# Nanobody substitutions against a Geminocystaceae CheW-like domain-containing protein

The target is a CheW-like domain-containing protein from Geminocystaceae, possibly a single domain of it: MSMSESVSISSKLEQLLPQLFENKDLRGDRYLRFQLDAGITALIPIDDVRESLLIDRDKITPVPKMSPFIMGAINSRDRVFLVMDLPLLVNLTPISAYAREHNLVVVNIAPFIPDNSSHSSELWLGLAVHKIEGITRTEQKPIKDDSSTPLFSEKSLDEYIYGWIIEQNQTLAVLDLVKIVKKSF

Starting nanobody, numbered sequentially along the chain: EVQLVESGGGLVQPGGSLRLSCAASGFTLDGSDVIGWVRRAPGKGEELVAYIDLYDGSTWYADSVKGRFTISADISKNTAYLQMNSLRVEDTAVYYCARIILFEDVDYVDPYWGQGTLVTVSS

Predicted complex (target, then binder):
Amino acid sequence: MSMSESVSISSKLEQLLPQLFENKDLRGDRYLRFQLDAGITALIPIDDVRESLLIDRDKITPVPKMSPFIMGAINSRDRVFLVMDLPLLVNLTPISAYAREHNLVVVNIAPFIPDNSSHSSELWLGLAVHKIEGITRTEQKPIKDDSSTPLFSEKSLDEYIYGWIIEQNQTLAVLDLVKIVKKSF
Amino acid sequence: EVQLVESGGGLVQPGGSLRLSCAASGFTLDGSDVIGWVRRAPGKGEELVAYIDLYDGSTWYADSVKGRFTISADISKNTAYLQMNSLRVEDTAVYYCARIILFEDVDYVDPYWGQGTLVTVSS
Repeated sequence: MSMSESVSISSKLEQLLPQLFENKDLRGDRYLRFQLDAGITALIPIDDVRESLLIDRDKITPVPKMSPFIMGAINSRDRVFLVMDLPLLVNLTPISAYAREHNLVVVNIAPFIPDNSSHSSELWLGLAVHKIEGITRTEQKPIKDDSSTPLFSEKSLDEYIYGWIIEQNQTLAVLDLVKIVKKSF
Repeated sequence: EVQLVESGGGLVQPGGSLRLSCAASGFTLDGSDVIGWVRRAPGKGEELVAYIDLYDGSTWYADSVKGRFTISADISKNTAYLQMNSLRVEDTAVYYCARIILFEDVDYVDPYWGQGTLVTVSS
């Protein structure tokens, strides 16, 4: 898919404009919502997200001598960045090697690099996920590290959680990009 | 916090000009951004006026404003602009700046909005 299809942008925006405008006055923090595994839904604050992409597997170029959860590198809009198998990182069902297309959540990890301001204000990382579900808006602050809070028993996932949001009868895991970055670099 | 602040609205006579500004804070405008202007006239629906894709500088304008309005950005000032010339009474509206994030599934686009600036074109 070409990244320079500006006519496509105008068509998409015109179709969505009434919904987007209706939502502009709503309160609450916004999160990108996606599936890490069957029955496990995660969130990333939308402020940290730069793109979501459905890309051809062949666009990911393998990079030698990287951790097993690094799928390779991709060029998008003249930026080159690494792509990570996020479910694999957190010891859940990995992204299928046989899928022809991958869902990517592209995040800016520059704020989470522990080193100083000599880094660029933008440093992208692609997170491959099973399914992108949409945006969740809530005034609820994530519930942190409370002995009554964890509704999942998966210990390895808890290491990457900033907090939890309860949506009706569903517990949503807000991921901690600081912890994800530490594991990757 | 990501914020967009519009300014430059006001009262102007038909045929006049105004320049709207959209100052960004909490993020730096760069080639990954699409910045747009949306307007809503009293008693009317929303209209996408213009956008600029900062990746390649490409622009789009609604037919109602084409040839009269110009969108631009100055990355060094972290600001986008809408130059409005040959204004007409029907251009009267609240103008909102938006930072647009496009997802593969367009049903989930959720822009960052400014607070709006009122443009009134009246004799």

All structures and binding effects here are computational predictions, with no experimental measurements behind them.

## CDR1 and the flanks of CDR3

The first design carries T28L/S32I/I101L. In the starting nanobody, Thr28 grazes target Ser121, Ser32 rests on target Trp124, and Ile101 lightly touches target Ile46, Val49 and Arg50. The combination is predicted to be tolerated, with no clear gain, so the start remains the incumbent. Leu28 sits against target Ser121 and Ile32 adds target Arg50, while Leu101 only brushes Ile46. Hydrogen bonds to target Ser6 and Ser52 disappear elsewhere, possibly offsetting the added packing.

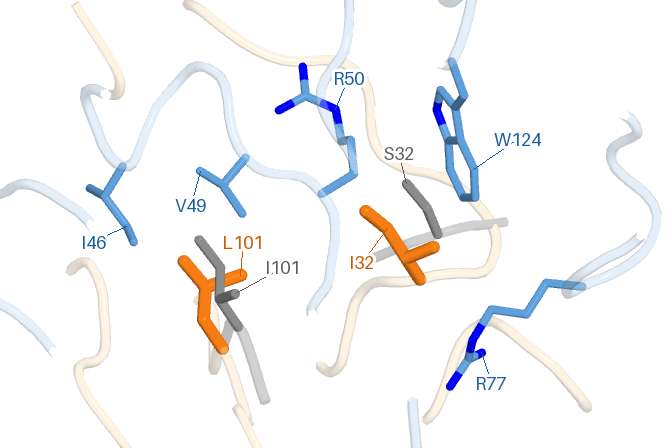
S32I and I101L beside target Ile46, Val49, Arg50 and Trp124, with old side chains gray, new ones orange and target residues blue. In every panel, a dashed line is a polar contact in that particular model; the text follows the consensus of the predictions, so the two can differ.

P111L replaces a CDR3 proline that lies against target Leu20 and hydrogen-bonds through its backbone to target Arg30. This design is predicted to bind more tightly and becomes the incumbent. Leu111 gives up the hydrogen bond but covers both Leu20 and Phe21, and the larger side chain probably suits this hydrophobic face of the target helix. Among other shifts, binder Arg99 gains a salt bridge to target Glu122.

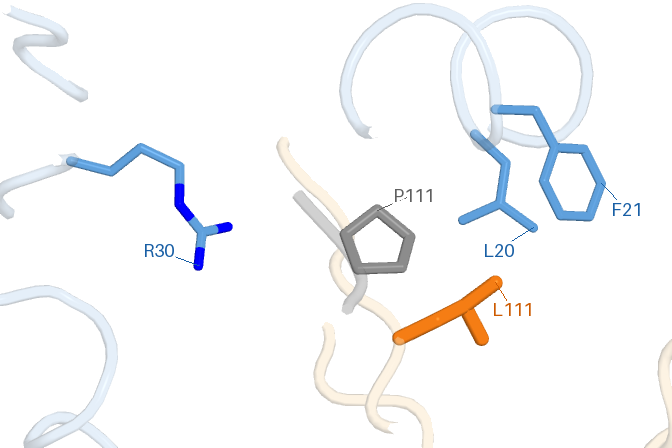
P111L with target Leu20, Phe21 and Arg30.

## Around target Arg77 and the N-terminal helix

G31S adds a side chain to a CDR1 glycine whose backbone hydrogen-bonds to target Arg77. Computed binding goes down. Ser31 loses that bond and only skims target Arg77 and Asp78, so its hydroxyl appears to offer little in exchange.

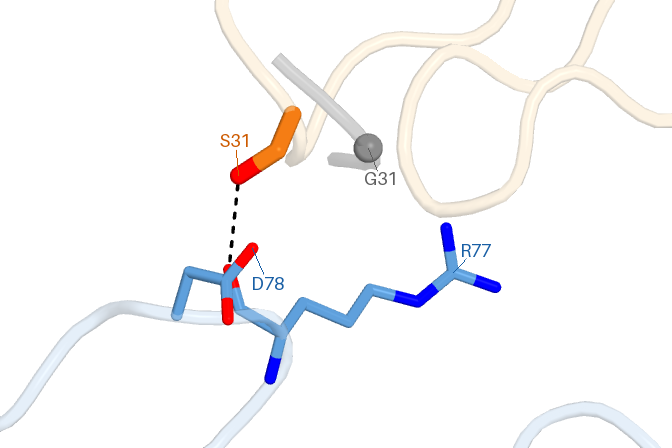
G31S near target Arg77 and Asp78.

Y51G/D53L/I100E alters CDR2 and CDR3. Binder Tyr51 contacts target Ser10 and Leu13 and hydrogen-bonds to the Ser10 backbone. Asp53 touches target Ile9 and forms a salt bridge with Arg77, and Ile100 leans on target Leu13. The design scores far below the incumbent and yields no reliable model of the complex. Removing a ring, breaking an ion pair and placing a charge against leucine could each contribute.

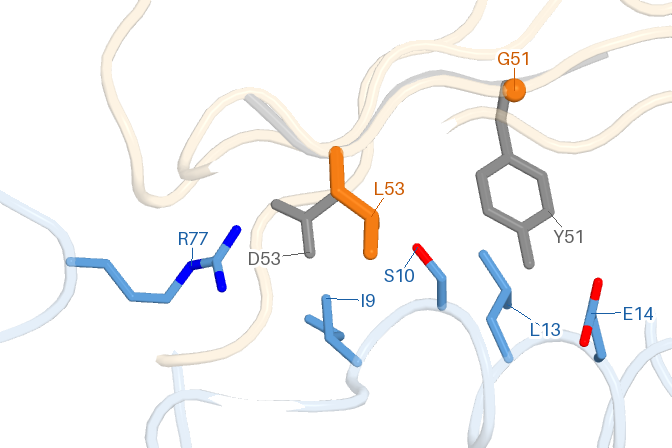
D53L and Y51G laid onto the incumbent's pose, with target Ile9, Ser10, Leu13 and Arg77.

## CDR3 near target Leu20 and Arg30

D110V replaces a CDR3 aspartate that pairs with target Arg30 but also sits near the like charge of target Asp47. Predicted affinity decreases. Val110 meets target Leu20 and holds Arg30 through a backbone hydrogen bond, and the salt bridge from binder Arg99 to target Glu122 is lost. A polar side chain facing Arg30 seems to be worth more than the extra hydrophobic contact.

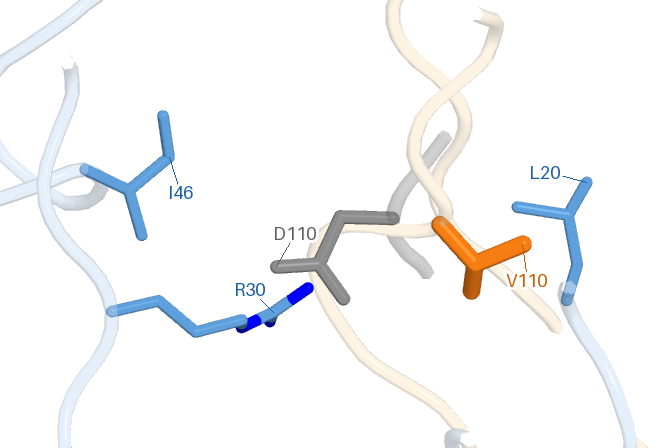
D110V with target Leu20, Arg30 and Ile46.

V109I enlarges the neighboring valine, which nestles against target Leu13, Leu16 and Leu20. The design is predicted to bind more weakly. Ile109 keeps Leu13 and Leu16 but trades Leu20 for Lys12, and binder Gly31 loses its bond to target Arg77. Even one added carbon may be enough to shift how the loop sits on the helix.

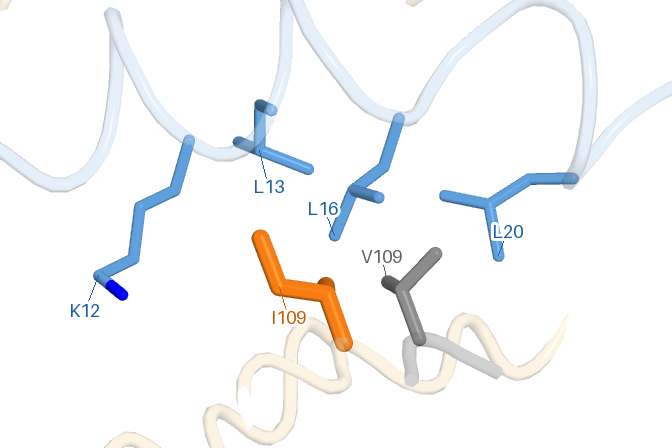
V109I against target Lys12, Leu13, Leu16 and Leu20.

## CDR1 and CDR2 at the target's Arg77 loop

S32I now appears alone. In the incumbent, Ser32 touches target Trp124 and its backbone hydrogen-bonds to target Arg77. The substitution is predicted to be damaging. Ile32 contacts target Arg50 and Trp124, but its bonding to Arg77 is gone, as is the pairing of binder Arg99 with target Glu122. These polar losses probably outweigh the packing. The earlier tolerance of S32I came with other substitutions and a different parent, and does not carry over.

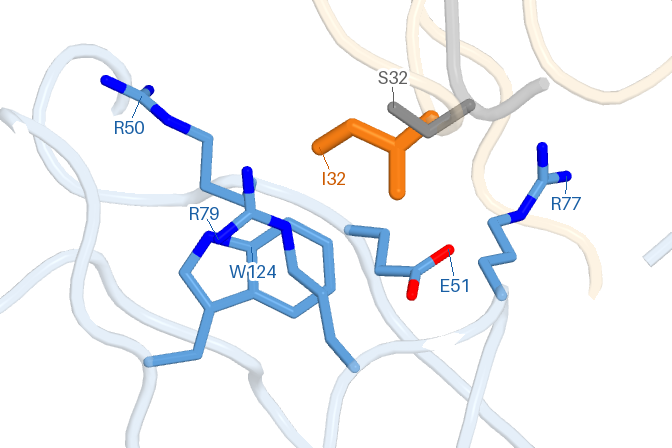
S32I among target Arg50, Arg77, Arg79 and Trp124.

Y55T shortens a CDR2 tyrosine that lies against target Arg77. Computed binding goes down sharply. Thr55 still touches Arg77 and even hydrogen-bonds to it, so the local contacts do not explain the size of the drop. An aromatic ring may offer arginine a broad, favorable surface that threonine cannot. Binder Arg99 again loses its salt bridge.

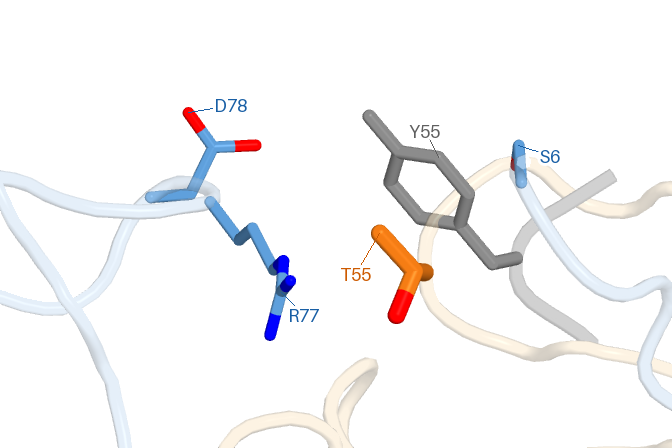
Y55T with target Ser6, Arg77 and Asp78.

S32Y/Y55E/Y108F changes both of those Arg77 partners, along with CDR3 Tyr108, which touches target Asn23 and Ile135 and hydrogen-bonds to Arg30. The design scores below the incumbent. Tyr32 reaches target Arg79, Glu122 and Trp124, Glu55 forms a salt bridge with target Arg77, and Phe108 moves to target Glu133 and Gly134. However, CDR1 loses its backbone bonds to Arg77, binder Asp30 loses its salt bridge to Arg79, and Phe108 has no hydroxyl for Arg30. The new contacts may displace better ones, though no single substitution can be blamed.

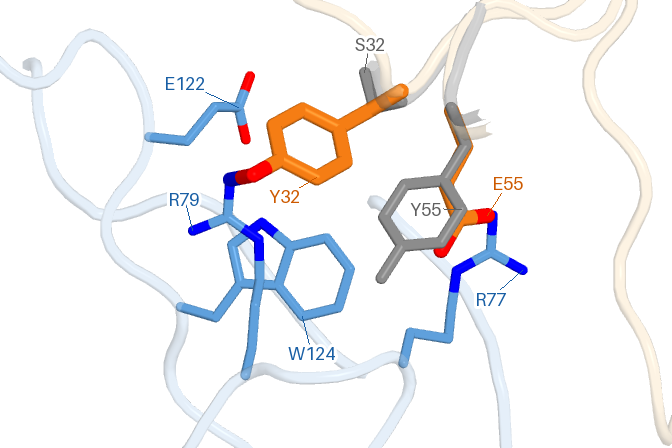
S32Y and Y55E with target Arg77, Arg79, Glu122 and Trp124, the old binder laid onto the new pose.

G31H puts a ring on the CDR1 glycine whose backbone bonds to target Arg77. Predicted affinity decreases steeply. His31 makes only glancing contact with Arg77, and binder Trp60 leaves target Glu14. As with serine, the backbone bond goes unreplaced, and the bulkier side chain may be harder for the loop to accommodate.

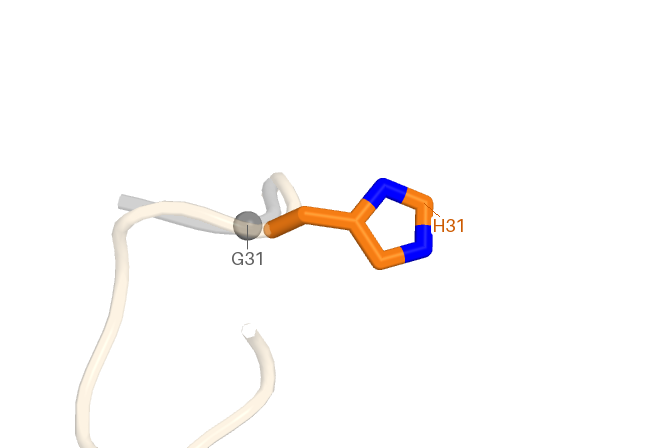
G31H with the old binder laid onto the new pose and no target residue close enough to draw.

## CDR3 between the target's helix and strands, with CDR1 and CDR2

F27S/R99H/F103N spans CDR1 and CDR3. Binder Phe27 skims target Ser121 and Glu122, Arg99 pairs with Glu122 while lying near target Arg50, and Phe103 sits on target Ile46 and Val49. The design is predicted to bind far more weakly, and its position on the target is uncertain. Loss of the salt bridge and of hydrophobic packing are plausible causes that this combination cannot separate.

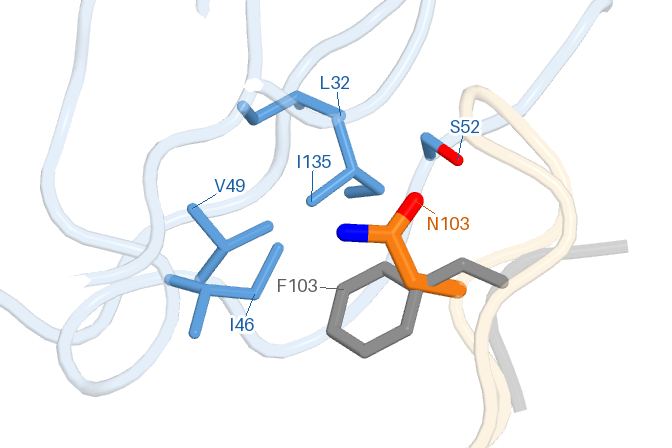
F103N laid onto the incumbent's pose, with target Leu32, Ile46, Val49 and Ile135.

Y51M/L102D/D110N changes Tyr51, which lies on target Ser10 and Leu13, Leu102, which touches target Ile9 and Lys12, and Asp110, which pairs with target Arg30 close to Asp47. The design scores above the incumbent and replaces it, so these substitutions are carried forward with P111L.

Met51 rests on target Ile9 and Ser10. Asp102 keeps the Ile9 contact and forms a salt bridge with target Lys12, taking over from binder Asp107. Asn110 hydrogen-bonds to target Arg30 without putting a negative charge beside Asp47, and the CDR3 backbone gains bonds to target Lys12 and Ser52. Better charge matching is a likely contributor, but the credit belongs to the set.

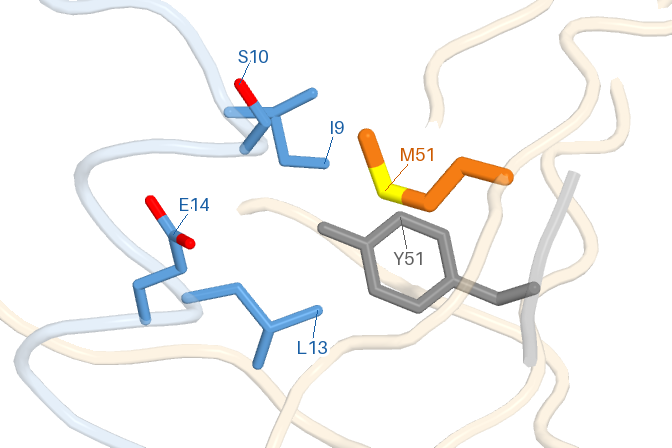
Y51M beside target Ile9, Ser10, Leu13 and Glu14.

F27R/Y55N/D105P alters each CDR. In the new incumbent, Phe27 grazes target Glu122, Tyr55 covers target Arg77 and Asp78, and Asp105 has no persistent partner on the target. Computed binding goes down greatly, with no dependable pose to inspect. Losing the Tyr55 ring would fit the Y55T result, although the new arginine or a proline constraining CDR3 could also matter.

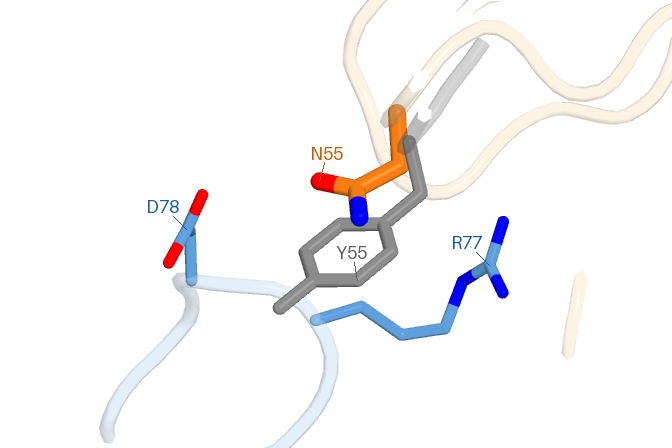
Y55N laid onto the incumbent's pose, with target Arg77 and Asp78.

R99Y replaces the CDR3 arginine that pairs with target Glu122 near the like charge of target Arg50. It is predicted to be severely damaging. Tyr99 finds no lasting contact, and binder Ser32 loses its hydrogen bonds to target Arg50 and its contact with Trp124. Arginine's salt bridge apparently outweighs any repulsion, and the residue may also help position CDR1.

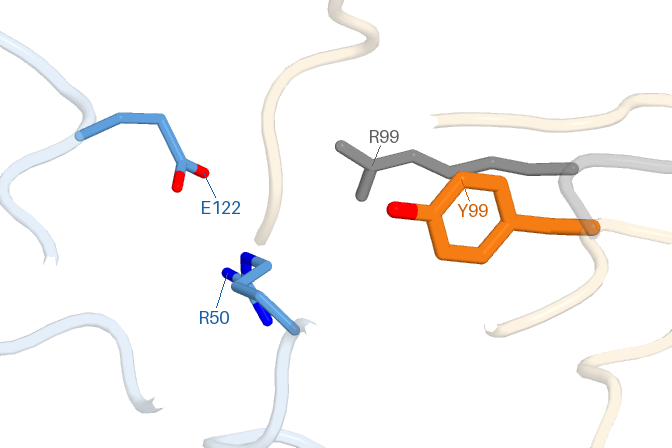
R99Y with target Arg50 and Glu122.

F103H changes the CDR3 phenylalanine that sits on target Leu32, Ile46 and Val49 and bonds through its backbone to target Lys12. Predicted affinity decreases. His103 keeps Ile46 and Val49 and adds target Glu51, but lets go of Leu32 and Lys12. Binder Glu104 also loses its hydrogen bonds to target Ser52 and Leu54. The smaller, more polar ring probably anchors the loop less well on this hydrophobic patch.

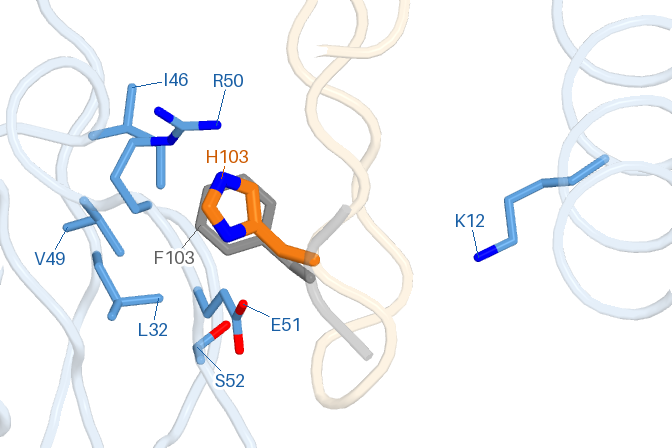
F103H among target Lys12, Leu32, Ile46, Val49, Glu51 and Ser52.

D107L/V109M/Y112K lies wholly in CDR3. Asp107 brushes target Lys12 and Leu16, Val109 fits against target Lys12, Leu13 and Leu16, and Tyr112 hydrogen-bonds to target Asp47. The design scores far below the incumbent and cannot be placed with confidence. A longer side chain at 109 may fit poorly, as V109I suggests, but the other substitutions could be equally responsible.

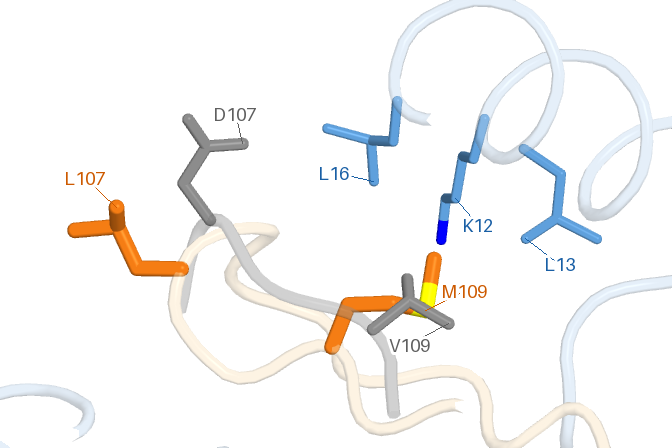
V109M and D107L laid onto the incumbent's pose, with target Lys12, Leu13 and Leu16.

F103D puts an aspartate in place of the ring resting on target Leu32, Ile46 and Val49. The design is predicted to bind much more weakly, and no trustworthy pose emerges. A carboxylate is costly to strip of water and cannot fill the ring's space, which may explain why it fares worse than histidine.

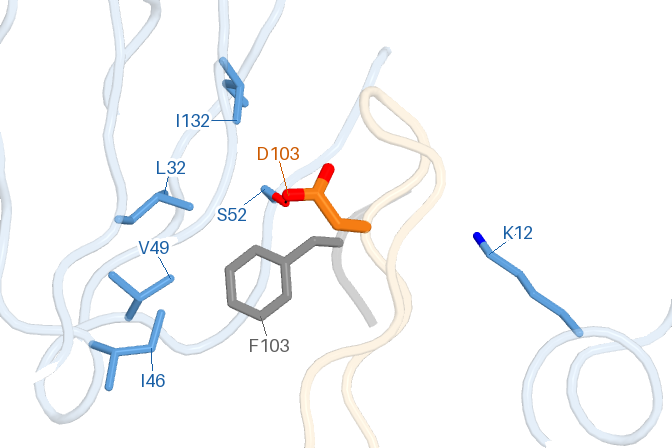
F103D laid onto the incumbent's pose, with target Leu32, Ile46, Val49 and Ile132.

## CDR1 beside target Arg77 and Arg79

G31E gives an acidic side chain to the glycine whose backbone bonds to target Arg77. Computed binding is essentially unchanged, and the incumbent stays. Glu31 makes no stable target contact, and binder Asp30 comes near the like charge of target Glu122. The contacts do not explain why glutamate is tolerated when serine and histidine were not. General attraction to the target's nearby arginines may compensate for the lost bond, and the parent design also differs.

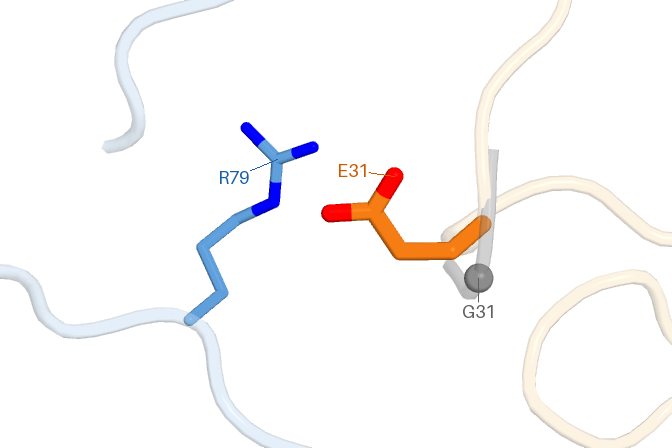
G31E near target Arg79.

## The whole interface

The best design overall carries Y51M/L102D/D110N/P111L and is predicted to bind far more tightly than the start, with a confidently modelled interface.

Its sequence is: EVQLVESGGGLVQPGGSLRLSCAASGFTLDGSDVIGWVRRAPGKGEELVAMIDLYDGSTWYADSVKGRFTISADISKNTAYLQMNSLRVEDTAVYYCARIIDFEDVDYVNLYWGQGTLVTVSS

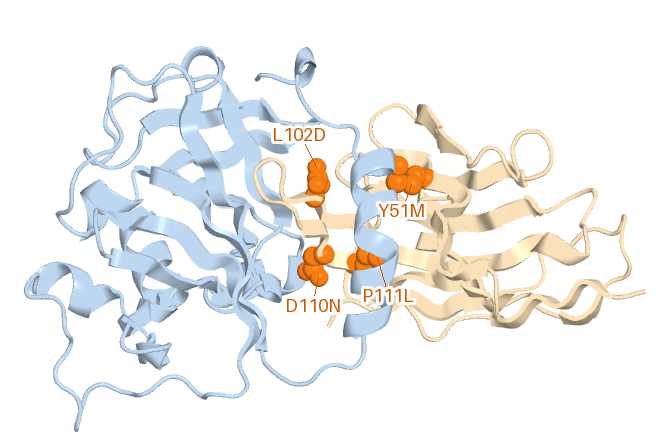
The final complex, with the target pale blue, the binder pale orange and side chains that differ from the start shown as orange spheres.

The predictions favor broad hydrophobic cover of the target helix from Ile9 to Lys24. Binder Met51, Ile100, Val109 and Leu111 provide it, together with framework residues including Val38, Leu48, Tyr96 and Trp113, which were not varied. Leucine is preferred to proline at 111, and valine to isoleucine at 109.

They also favor aromatic residues at binder positions 55 and 103: tyrosine against target Arg77, and phenylalanine on target Leu32, Ile46 and Val49. Around these, charges are best matched, with binder Arg99 facing target Glu122, and binder Asp30, Asp33 and Asp53 facing target Arg79, Arg50 and Arg77 respectively. Aspartate at 102 for target Lys12 and asparagine at 110 for target Arg30 are supported only as a set with Met51.

The models argue against smaller polar or charged replacements at binder positions 55 and 103, removing Arg99, valine at 110 and added bulk at 32. Glycine remains the safest choice at 31, although glutamate is tolerated. New side-chain contacts often fail to raise predicted affinity when they come at the cost of CDR1's backbone bonds or the Arg99 salt bridge.